Adenylyltransferase and sulfurtransferase uba4, from Notothenioidei; the sequence shown may be one domain of the protein.

Target sequence: MAGDKEKPESSAKLAEEEEMLGELKRERSGAQSAFTRKANILTRTANSSTEEKLKAEWDKFGSEYCNFISANTDYIEALSEADTENSRQQANNVGKMAEDCNQRFAEVEQEVKSFSGPDSLCLN

Starting binder, a 76-residue minibinder: MPSPDVIDQARLLRKLRAEAERELRESGKSPDELADIAAERFAERFGGKALSTVRLYIKDRLDKLERKIREEAEKQ

Structure prediction before any mutation:
Amino acid sequence: MAGDKEKPESSAKLAEEEEMLGELKRERSGAQSAFTRKANILTRTANSSTEEKLKAEWDKFGSEYCNFISANTDYIEALSEADTENSRQQANNVGKMAEDCNQRFAEVEQEVKSFSGPDSLCLN
Amino acid sequence: MPSPDVIDQARLLRKLRAEAERELRESGKSPDELADIAAERFAERFGGKALSTVRLYIKDRLDKLERKIREEAEKQ
């Protein structure tokens, strides 16, 4: 019965998992920073941008949001695969923190739509 | 403690992305069609609030994959 709990197969395998999780965590943190920076720039400049420039910046911002979603999703999945109480709790914690980014994206979207007029379409 | 549905949402999103990427390679369906399918599947389980953002995410990933496939084919 104890074999269903994590059997230590080797110290090298555990070290590889910790290194991979560390890399994913750093990638998520970097993607979050890039997203936040783009959101702040877009918010600061939206009311003084031409429609053409605003659309281009919105597309770049959307791409950074998607980069963050990818990094966040990959990190959460890797944490859940590690299947310890601590890693599952960490996955839940970072998932809740990502809701702040989701809320920020929605706020920026609303602000940009207010400057682009009634014919603005979501560009996906 | 945070709700387990946060982990379940991430797992489904990653699964739907992987399925969409496989279908892009195998079926001839467009990124737009595959993103619609994936977003609707996500919304069926977790509601429609995230429909547009899930669609945006899946579409972005598929567009990037399609570009990679084209670039790799040009090298051969």

The structures and the binding outcomes described here all come from a structure prediction model; none has been measured.

Each mutant is built on the best design so far, called the reference, which at first is the starting binder. The first mutant carries R11H in binder helix 1 and R61F in binder helix 3. In the reference, Arg11 hydrogen-bonds to target Ser80 and Arg61 to target Asn67. Shown here is the binder carrying both substitutions, which is predicted to underperform the reference in binding the target. His11 now only brushes target Glu77, and Phe61 finds no steady partner. Both hydrogen bonds are gone, a plausible reason for the decline, though the two substitutions cannot be separated. The reference is unchanged.

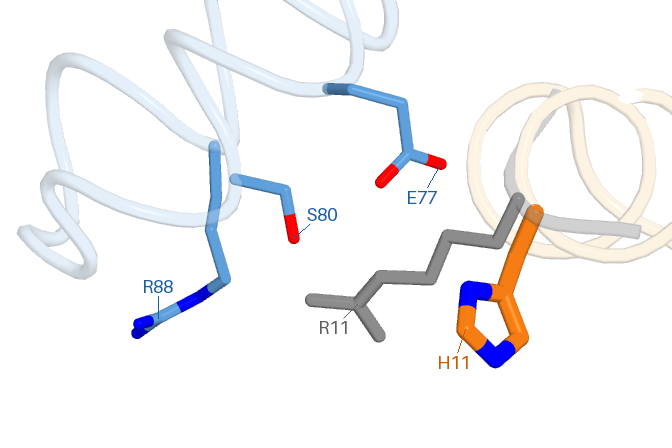
Close-up of R11H, with the old side chain in gray, the new one in orange and target residues Glu77, Ser80 and Arg88 in blue. These views use one predicted model apiece and draw its polar contacts as dashes; some don't hold up in repeat predictions, and the text doesn't count them.

The next mutant combines S27T in helix 1 with R67A in helix 3. Neither Ser27 nor Arg67 of the binder has a steady contact with the target. Summed up in a word, the predicted effect of the pair is "better", and both substitutions are carried forward into the reference. Thr27 and Ala67 do not touch the target steadily either, so the contacts do not explain the gain, and nothing here tells which substitution matters.

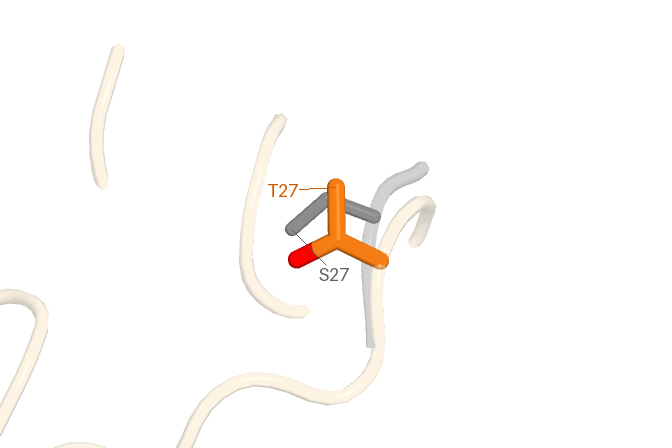
Close-up of S27T, where no target residue is close enough to be drawn.

L56F is a single substitution in helix 3. Leu56 of the binder packs against target Tyr65, Cys66 and Phe105. L56F is predicted to strengthen binding to the target, and it joins the reference. Phe56 keeps all three neighbors and adds target Gly62. Nearby, binder Arg61 gains a hydrogen bond to target Ser70, while binder Lys64 loses its bond to target Asn67. The larger, aromatic side chain probably fills this mostly nonpolar patch more fully.

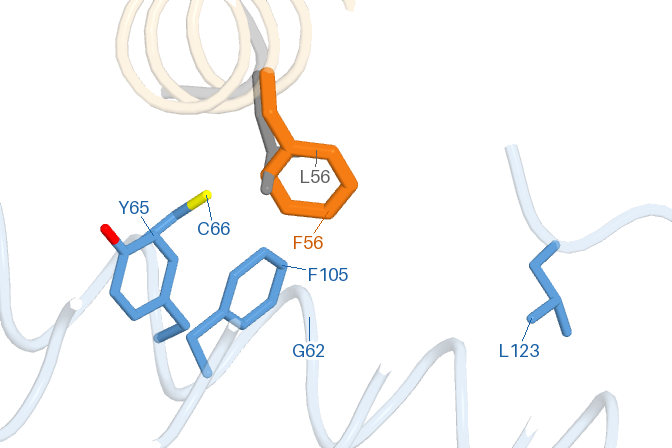
Close-up of L56F, with target residues Gly62, Tyr65, Cys66, Phe105 and Leu123.

R61Q is tested alone in the following mutant. In the updated reference, binder Arg61 packs against target Cys66 and hydrogen-bonds to target Asn67 and Ser70. The model's guess is that R61Q weakens binding, and by a large margin. Gln61 is not placed with confidence, so no new contacts can be read. Glutamine is shorter than arginine and uncharged, which may cost those bonds in this context, but that alone hardly accounts for so large a drop. Arg61 stays in the reference.

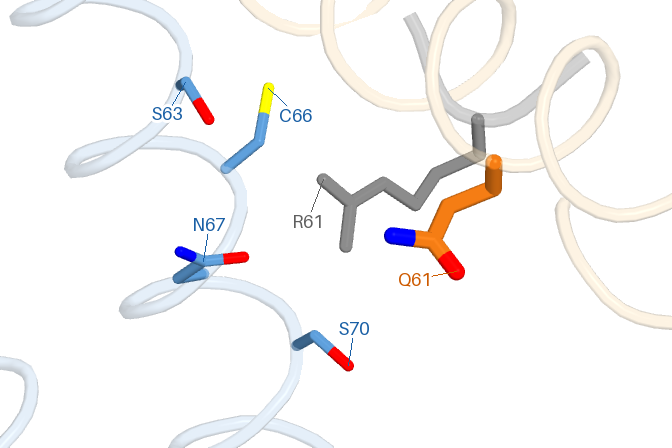
Close-up of R61Q, with target residues Ser63, Cys66, Asn67 and Ser70.

S3Y lies in the loop that precedes helix 1. Ser3 of the binder makes only slight contact with target Asn92. The predicted effect of S3Y on binding is neutral, and the reference does not change. Tyr3 lies against target Lys96, and binder Arg14 picks up a salt bridge with target Glu77. The new tyrosine contact is probably at the edge of the interface, where extra surface adds little.

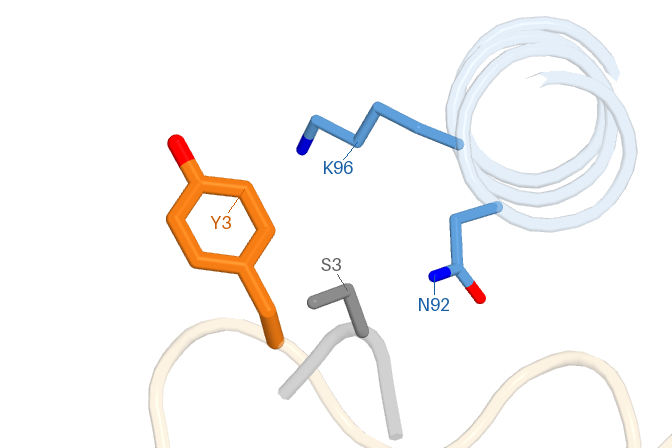
Close-up of S3Y, with target residues Asn92 and Lys96.

Four substitutions come together in the next mutant: V6P and R14K in helix 1, D60H and R61Q in helix 3. In the reference, binder Val6 packs on target Ile76 and Gly95; Arg14 packs on target Thr73 and Glu77 and forms a salt bridge with Asp74; Asp60 packs on Cys66; and Arg61 holds its contacts with Cys66, Asn67 and Ser70. Shown here is the binder carrying all four, which is predicted to outperform the reference in binding the target. All four are carried forward. Pro6 moves to target Asn92, Lys14 bridges both Asp74 and Glu77, His60 reaches Ser63 as well as Cys66, and Gln61 only grazes Cys66 and Ser70. Binder Thr53 gains target Asn102, while Arg11 loses a salt bridge with Glu77 and Lys64 a hydrogen bond to Ser63. Lysine's positive charge suits the acidic pair at position 14, but the gain belongs to the set. R61Q, harmful alone, is evidently tolerated in this company.

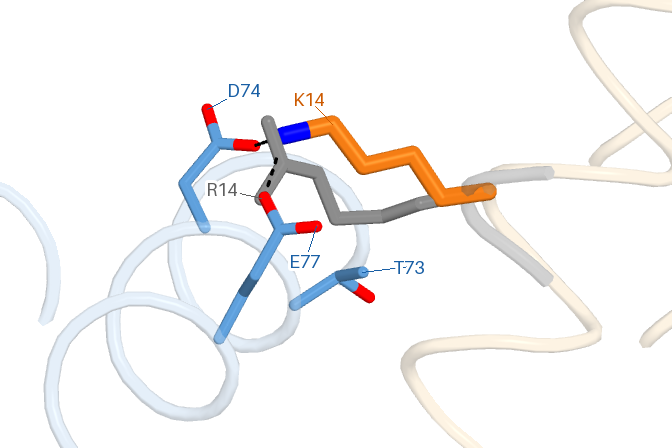
Close-up of R14K, with target residues Thr73, Asp74 and Glu77.

D5N changes the loop residue just before helix 1. Asp5 of the binder forms a salt bridge with target Arg88. In a word, the predicted result is "neutral", and Asp5 is kept. Asn5 has no steady contact. Asparagine lacks the negative charge, so the salt bridge goes, yet the prediction barely registers it; this ion pair probably contributes little.

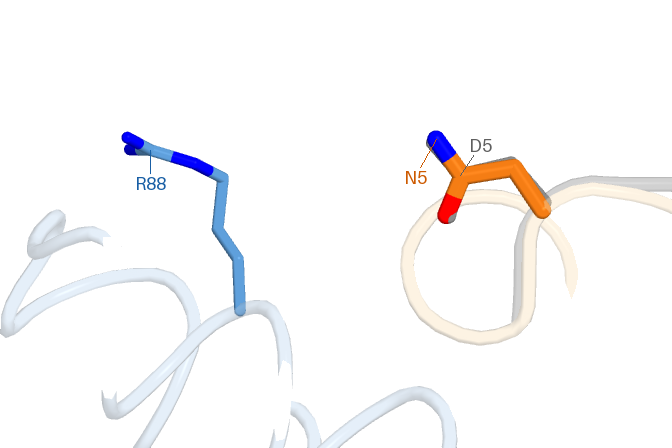
Close-up of D5N, with target residue Arg88.

The next mutant pairs R17E in helix 1 with F56L in helix 3. Binder Arg17 hydrogen-bonds to target Ser70, and Phe56 now packs on target Trp58, Gly62, Tyr65, Cys66 and Phe105. Together, R17E and F56L are predicted to weaken binding to the target, and neither is kept. Glu17 has no steady contact, Leu56 loses Trp58 and Gly62, and binder Tyr57 loses its hydrogen bond to Ser70. The smaller leucine probably covers less of the target, though this pair cannot show how much R17E adds.

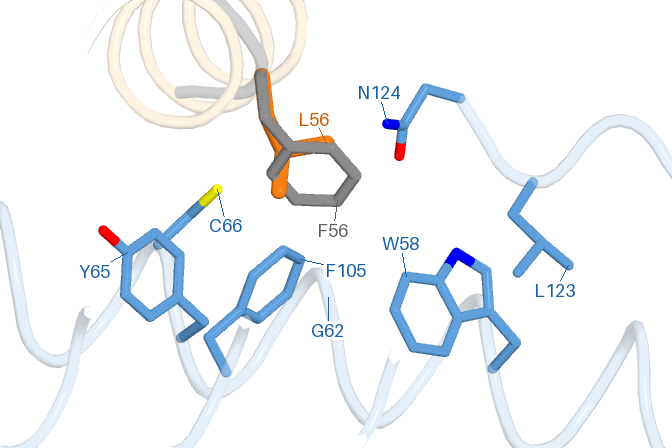
Close-up of F56L, with target residues Trp58, Gly62, Tyr65, Cys66, Phe105, Leu123 and Asn124.

P6F and L13V both fall in helix 1. Pro6 of the binder packs on target Asn92, and Leu13 lightly touches target Ile69 and Thr73. The model's guess is that the pair leaves binding unchanged, so the reference stands. Phe6 spreads over target Asn92, Gly95, Lys96 and Glu99, while Val13 has no steady contact. Much of the phenylalanine's new surface is polar or charged, which may be why the added contact brings no predicted gain.

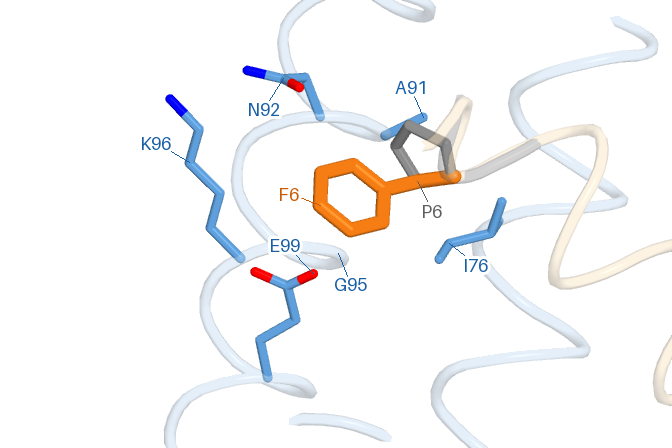
Close-up of P6F, with target residues Ile76, Ala91, Asn92, Gly95, Lys96 and Glu99.

Another mutant combines A10W in helix 1 with F56W, Y57F and Q61A in helix 3. Binder Ala10 packs on target Thr73 and Ile76; Phe56 holds its aromatic patch; Tyr57 packs on Cys66, Ile69 and Ser70 and hydrogen-bonds to Ser70; Gln61 touches Cys66 and Ser70 only lightly. The predicted effect of the four on binding is strongly detrimental, and the reference is retained. Trp10 adds target Ile69, Gly95 and Ala98, with a hydrogen bond to the backbone of Gly95. Trp56 loses Trp58, Phe57 loses Ser70, and Ala61 has no steady contact. Phenylalanine has no hydroxyl, so the Ser70 bond cannot form, but the damage cannot be assigned to any one substitution.

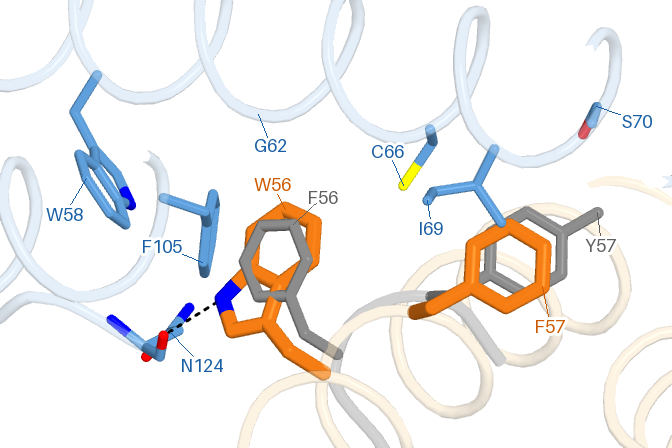
Close-up of F56W and Y57F, with target residues Trp58, Gly62, Cys66, Ile69, Ser70, Phe105 and Asn124.

R11K and R17L in helix 1 are joined by R45E in helix 2 and K68E in helix 3. Binder Arg11 hydrogen-bonds to target Ser80 and Arg17 to target Ser70; Arg45 and Lys68 have no steady contact. Shown here is the binder carrying all four, which is predicted to match the reference in binding the target. The reference keeps its original residues. Lys11 only skims Ser80, and the other three new residues touch nothing steadily. The two lost hydrogen bonds are probably worth little, unless another substitution compensates.

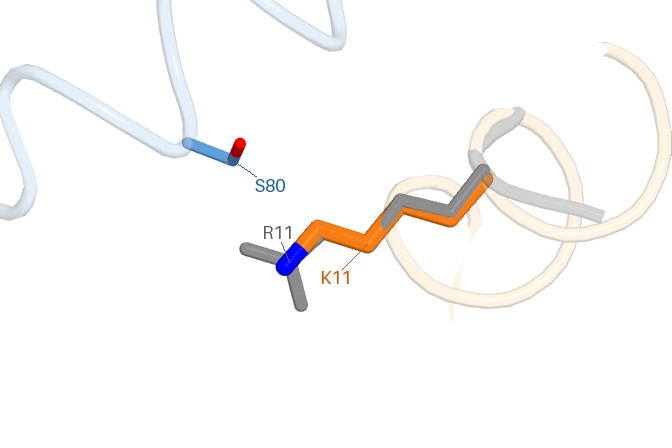
Close-up of R11K, with target residue Ser80.

F56L now appears alone. Phe56 of the binder packs on target Trp58, Gly62, Tyr65, Cys66 and Phe105. The one-word prediction is "worse", and Phe56 stays. Leu56 keeps Tyr65, Cys66 and Phe105 but loses Trp58 and Gly62, and binder Thr53 loses target Asn102. With no other substitution present, the decline belongs to the loss of phenylalanine, probably through its size and aromatic face.

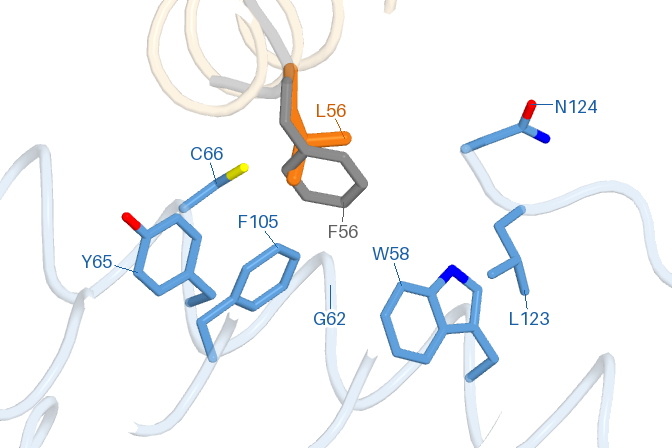
Close-up of F56L as a single substitution, with target residues Trp58, Gly62, Tyr65, Cys66, Phe105, Leu123 and Asn124.

The next mutant carries D5N in the loop, I7L and L13V in helix 1, and Q61W in helix 3. Binder Asp5 pairs with target Arg88, Ile7 packs on target Ile76, Ser80 and Ala91, and Leu13 and Gln61 make only light contacts. Together the four are predicted to weaken binding to the target, and none is kept. Asn5 and Val13 have no steady contact, and Leu7 loses Ala91. Trp61 packs on Cys66 and hydrogen-bonds to Ser70, yet binder Pro6 loses Asn92 and Thr53 loses both Tyr65 and Asn102. The bulky tryptophan may gain its contacts at its neighbors' expense, but the substitutions cannot be separated.

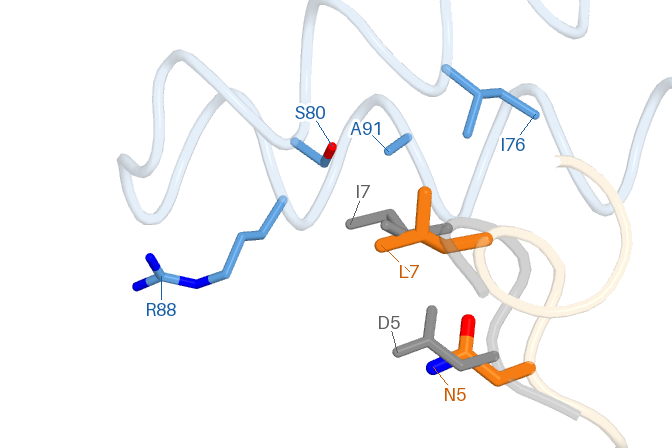
Close-up of I7L and D5N, with target residues Ile76, Ser80, Arg88 and Ala91.

F56Q puts a polar side chain where binder Phe56 packs on target Trp58, Gly62, Tyr65, Cys66 and Phe105. The model's guess is that F56Q weakens binding severely, so the reference is unchanged. Gln56 packs only on Phe105. An uncharged but polar amide is probably a poor match for this largely aromatic surface.

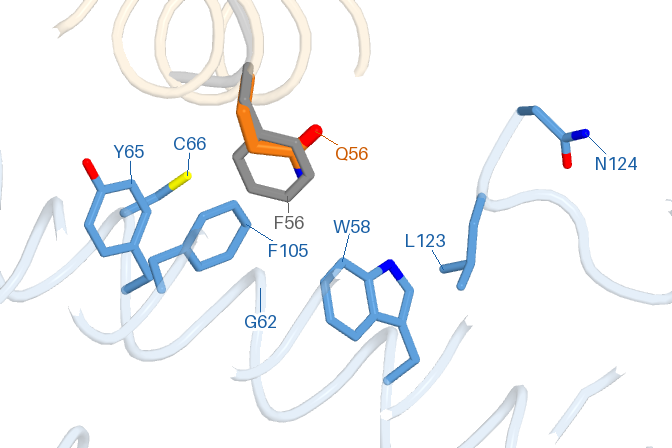
Close-up of F56Q, with target residues Trp58, Gly62, Tyr65, Cys66, Phe105, Leu123 and Asn124.

F56I keeps the same position nonpolar but gives up the aromatic ring that meets target Trp58, Gly62, Tyr65, Cys66 and Phe105. The predicted effect of F56I on binding is detrimental, and Phe56 remains. Ile56, too, packs only on Phe105. Being greasy is apparently not enough here; the smaller aliphatic side chain probably leaves part of the patch uncovered.

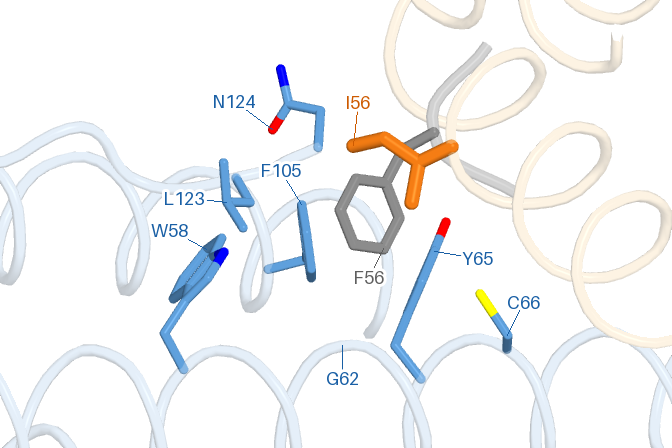
Close-up of F56I, with target residues Trp58, Gly62, Tyr65, Cys66, Phe105, Leu123 and Asn124.

D5Y in the loop is combined with P6E, I7W and A10R in helix 1. In the reference, binder Asp5 pairs with target Arg88, Pro6 packs on Asn92, Ile7 on Ile76, Ser80 and Ala91, and Ala10 on Thr73 and Ile76. Shown here is the binder carrying all four, which is predicted to underperform the reference in binding the target. The reference stands. Tyr5 has no steady contact, Glu6 shifts to Ile76 and Gly95, Trp7 spreads over Leu79, Ser80, Ser87, Arg88 and Ala91, and Arg10 keeps its neighbors. Binder Arg11 loses Ser80, Lys14 loses Asp74, and Thr53 loses Tyr65. Crowding by the larger side chains may disturb these contacts, though no single substitution can be blamed.

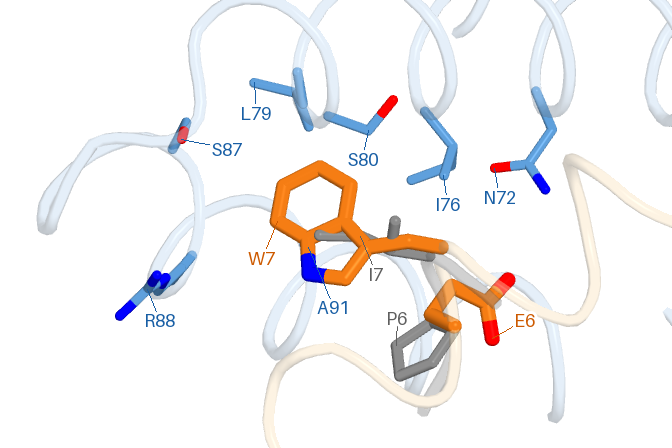
Close-up of I7W and P6E, with target residues Asn72, Ile76, Leu79, Ser80, Ser87, Arg88 and Ala91.

A10K, R11L and L13I in helix 1 come with Y57R in helix 3. Binder Ala10 packs on target Thr73 and Ile76, Arg11 hydrogen-bonds to Ser80, Leu13 makes light contact, and Tyr57 packs on Cys66, Ile69 and Ser70 while hydrogen-bonding to Ser70. The word for the predicted result is "worse", by a large margin, and all four are dropped. None of the new side chains is placed with confidence. Positive charge at positions 10 and 57, both beside nonpolar target residues, may be part of the problem, but the set cannot be untangled.

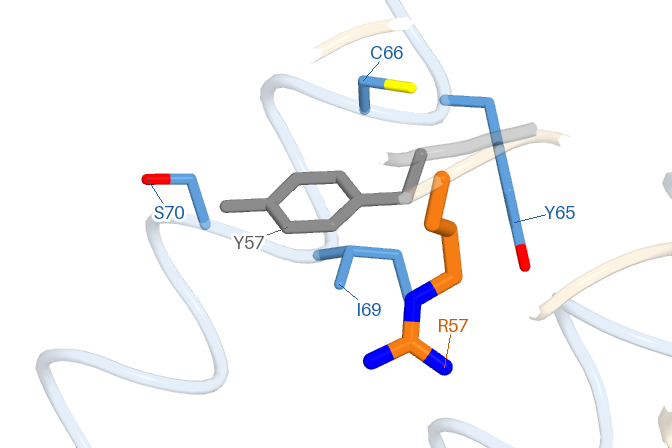
Close-up of Y57R, with target residues Tyr65, Cys66, Ile69 and Ser70.

I7R, Q9E and K14R in helix 1 are joined by K59A in helix 3. Binder Ile7 packs on target Ile76, Ser80 and Ala91; Gln9 and Lys59 lightly touch Glu99 and Asn124; Lys14 packs on Thr73 and Glu77 and bridges Asp74 and Glu77. The four together are predicted to leave binding to the target unchanged, and the reference keeps its own residues. Arg7 retains its neighbors but sits near the like-charged target Arg88. Arg14 keeps both salt bridges, as its positive charge would suggest, while Glu9 and Ala59 have no steady contact. Binder Arg11 exchanges its bond to Ser80 for one from its backbone to Glu77.

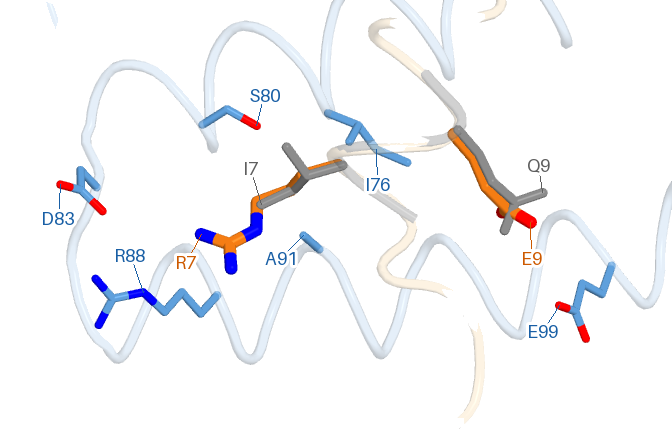
Close-up of I7R and Q9E, with target residues Ile76, Ser80, Asp83, Arg88, Ala91 and Glu99.

The best design overall is the reference set by the mutant with V6P, R14K, D60H and R61Q, which also carries S27T, R67A and L56F. It is predicted to bind far better than the starting binder.

Final design: MPSPDPIDQARLLKKLRAEAERELRETGKSPDELADIAAERFAERFGGKALSTVRFYIKHQLDKLEAKIREEAEKQ

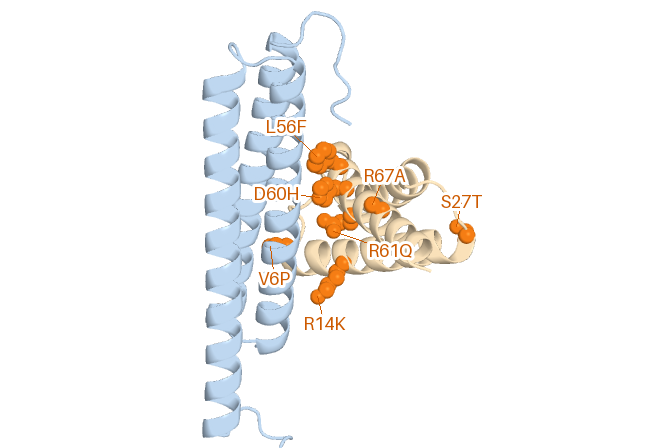
The whole final complex, with the target in pale blue, the binder in pale orange and the side chains that differ from the start as orange spheres.

The predictions favor a binder that lays two helices, 1 and 3, against this target. Position 56 is the clearest lesson: it wants phenylalanine, facing target Trp58, Gly62, Tyr65, Cys66 and Phe105. Leucine and isoleucine are worse there and glutamine far worse, each tested alone; tryptophan appears only in a failing set. Next to it, tyrosine at 57 combines packing with a hydrogen bond to Ser70, and both sets that replace it fare far worse, though neither isolates it. Position 14 favors a positive charge facing Asp74 and Glu77, and lysine and arginine both seem to serve. Small alanine at 10 and isoleucine at 7 suit the surface around Ile76, but their replacements were tested only in company, and arginine at 7 appears in a neutral set. Position 61 depends on context: glutamine is harmful alone yet acceptable alongside the other changes. The salt bridge from Asp5 looks dispensable, and the hydrogen bonds from Arg11 and Arg17 may be as well. What to avoid, then, is trading the aromatic ring at 56 for something smaller or polar, or assuming that more contact at the rim means tighter predicted binding.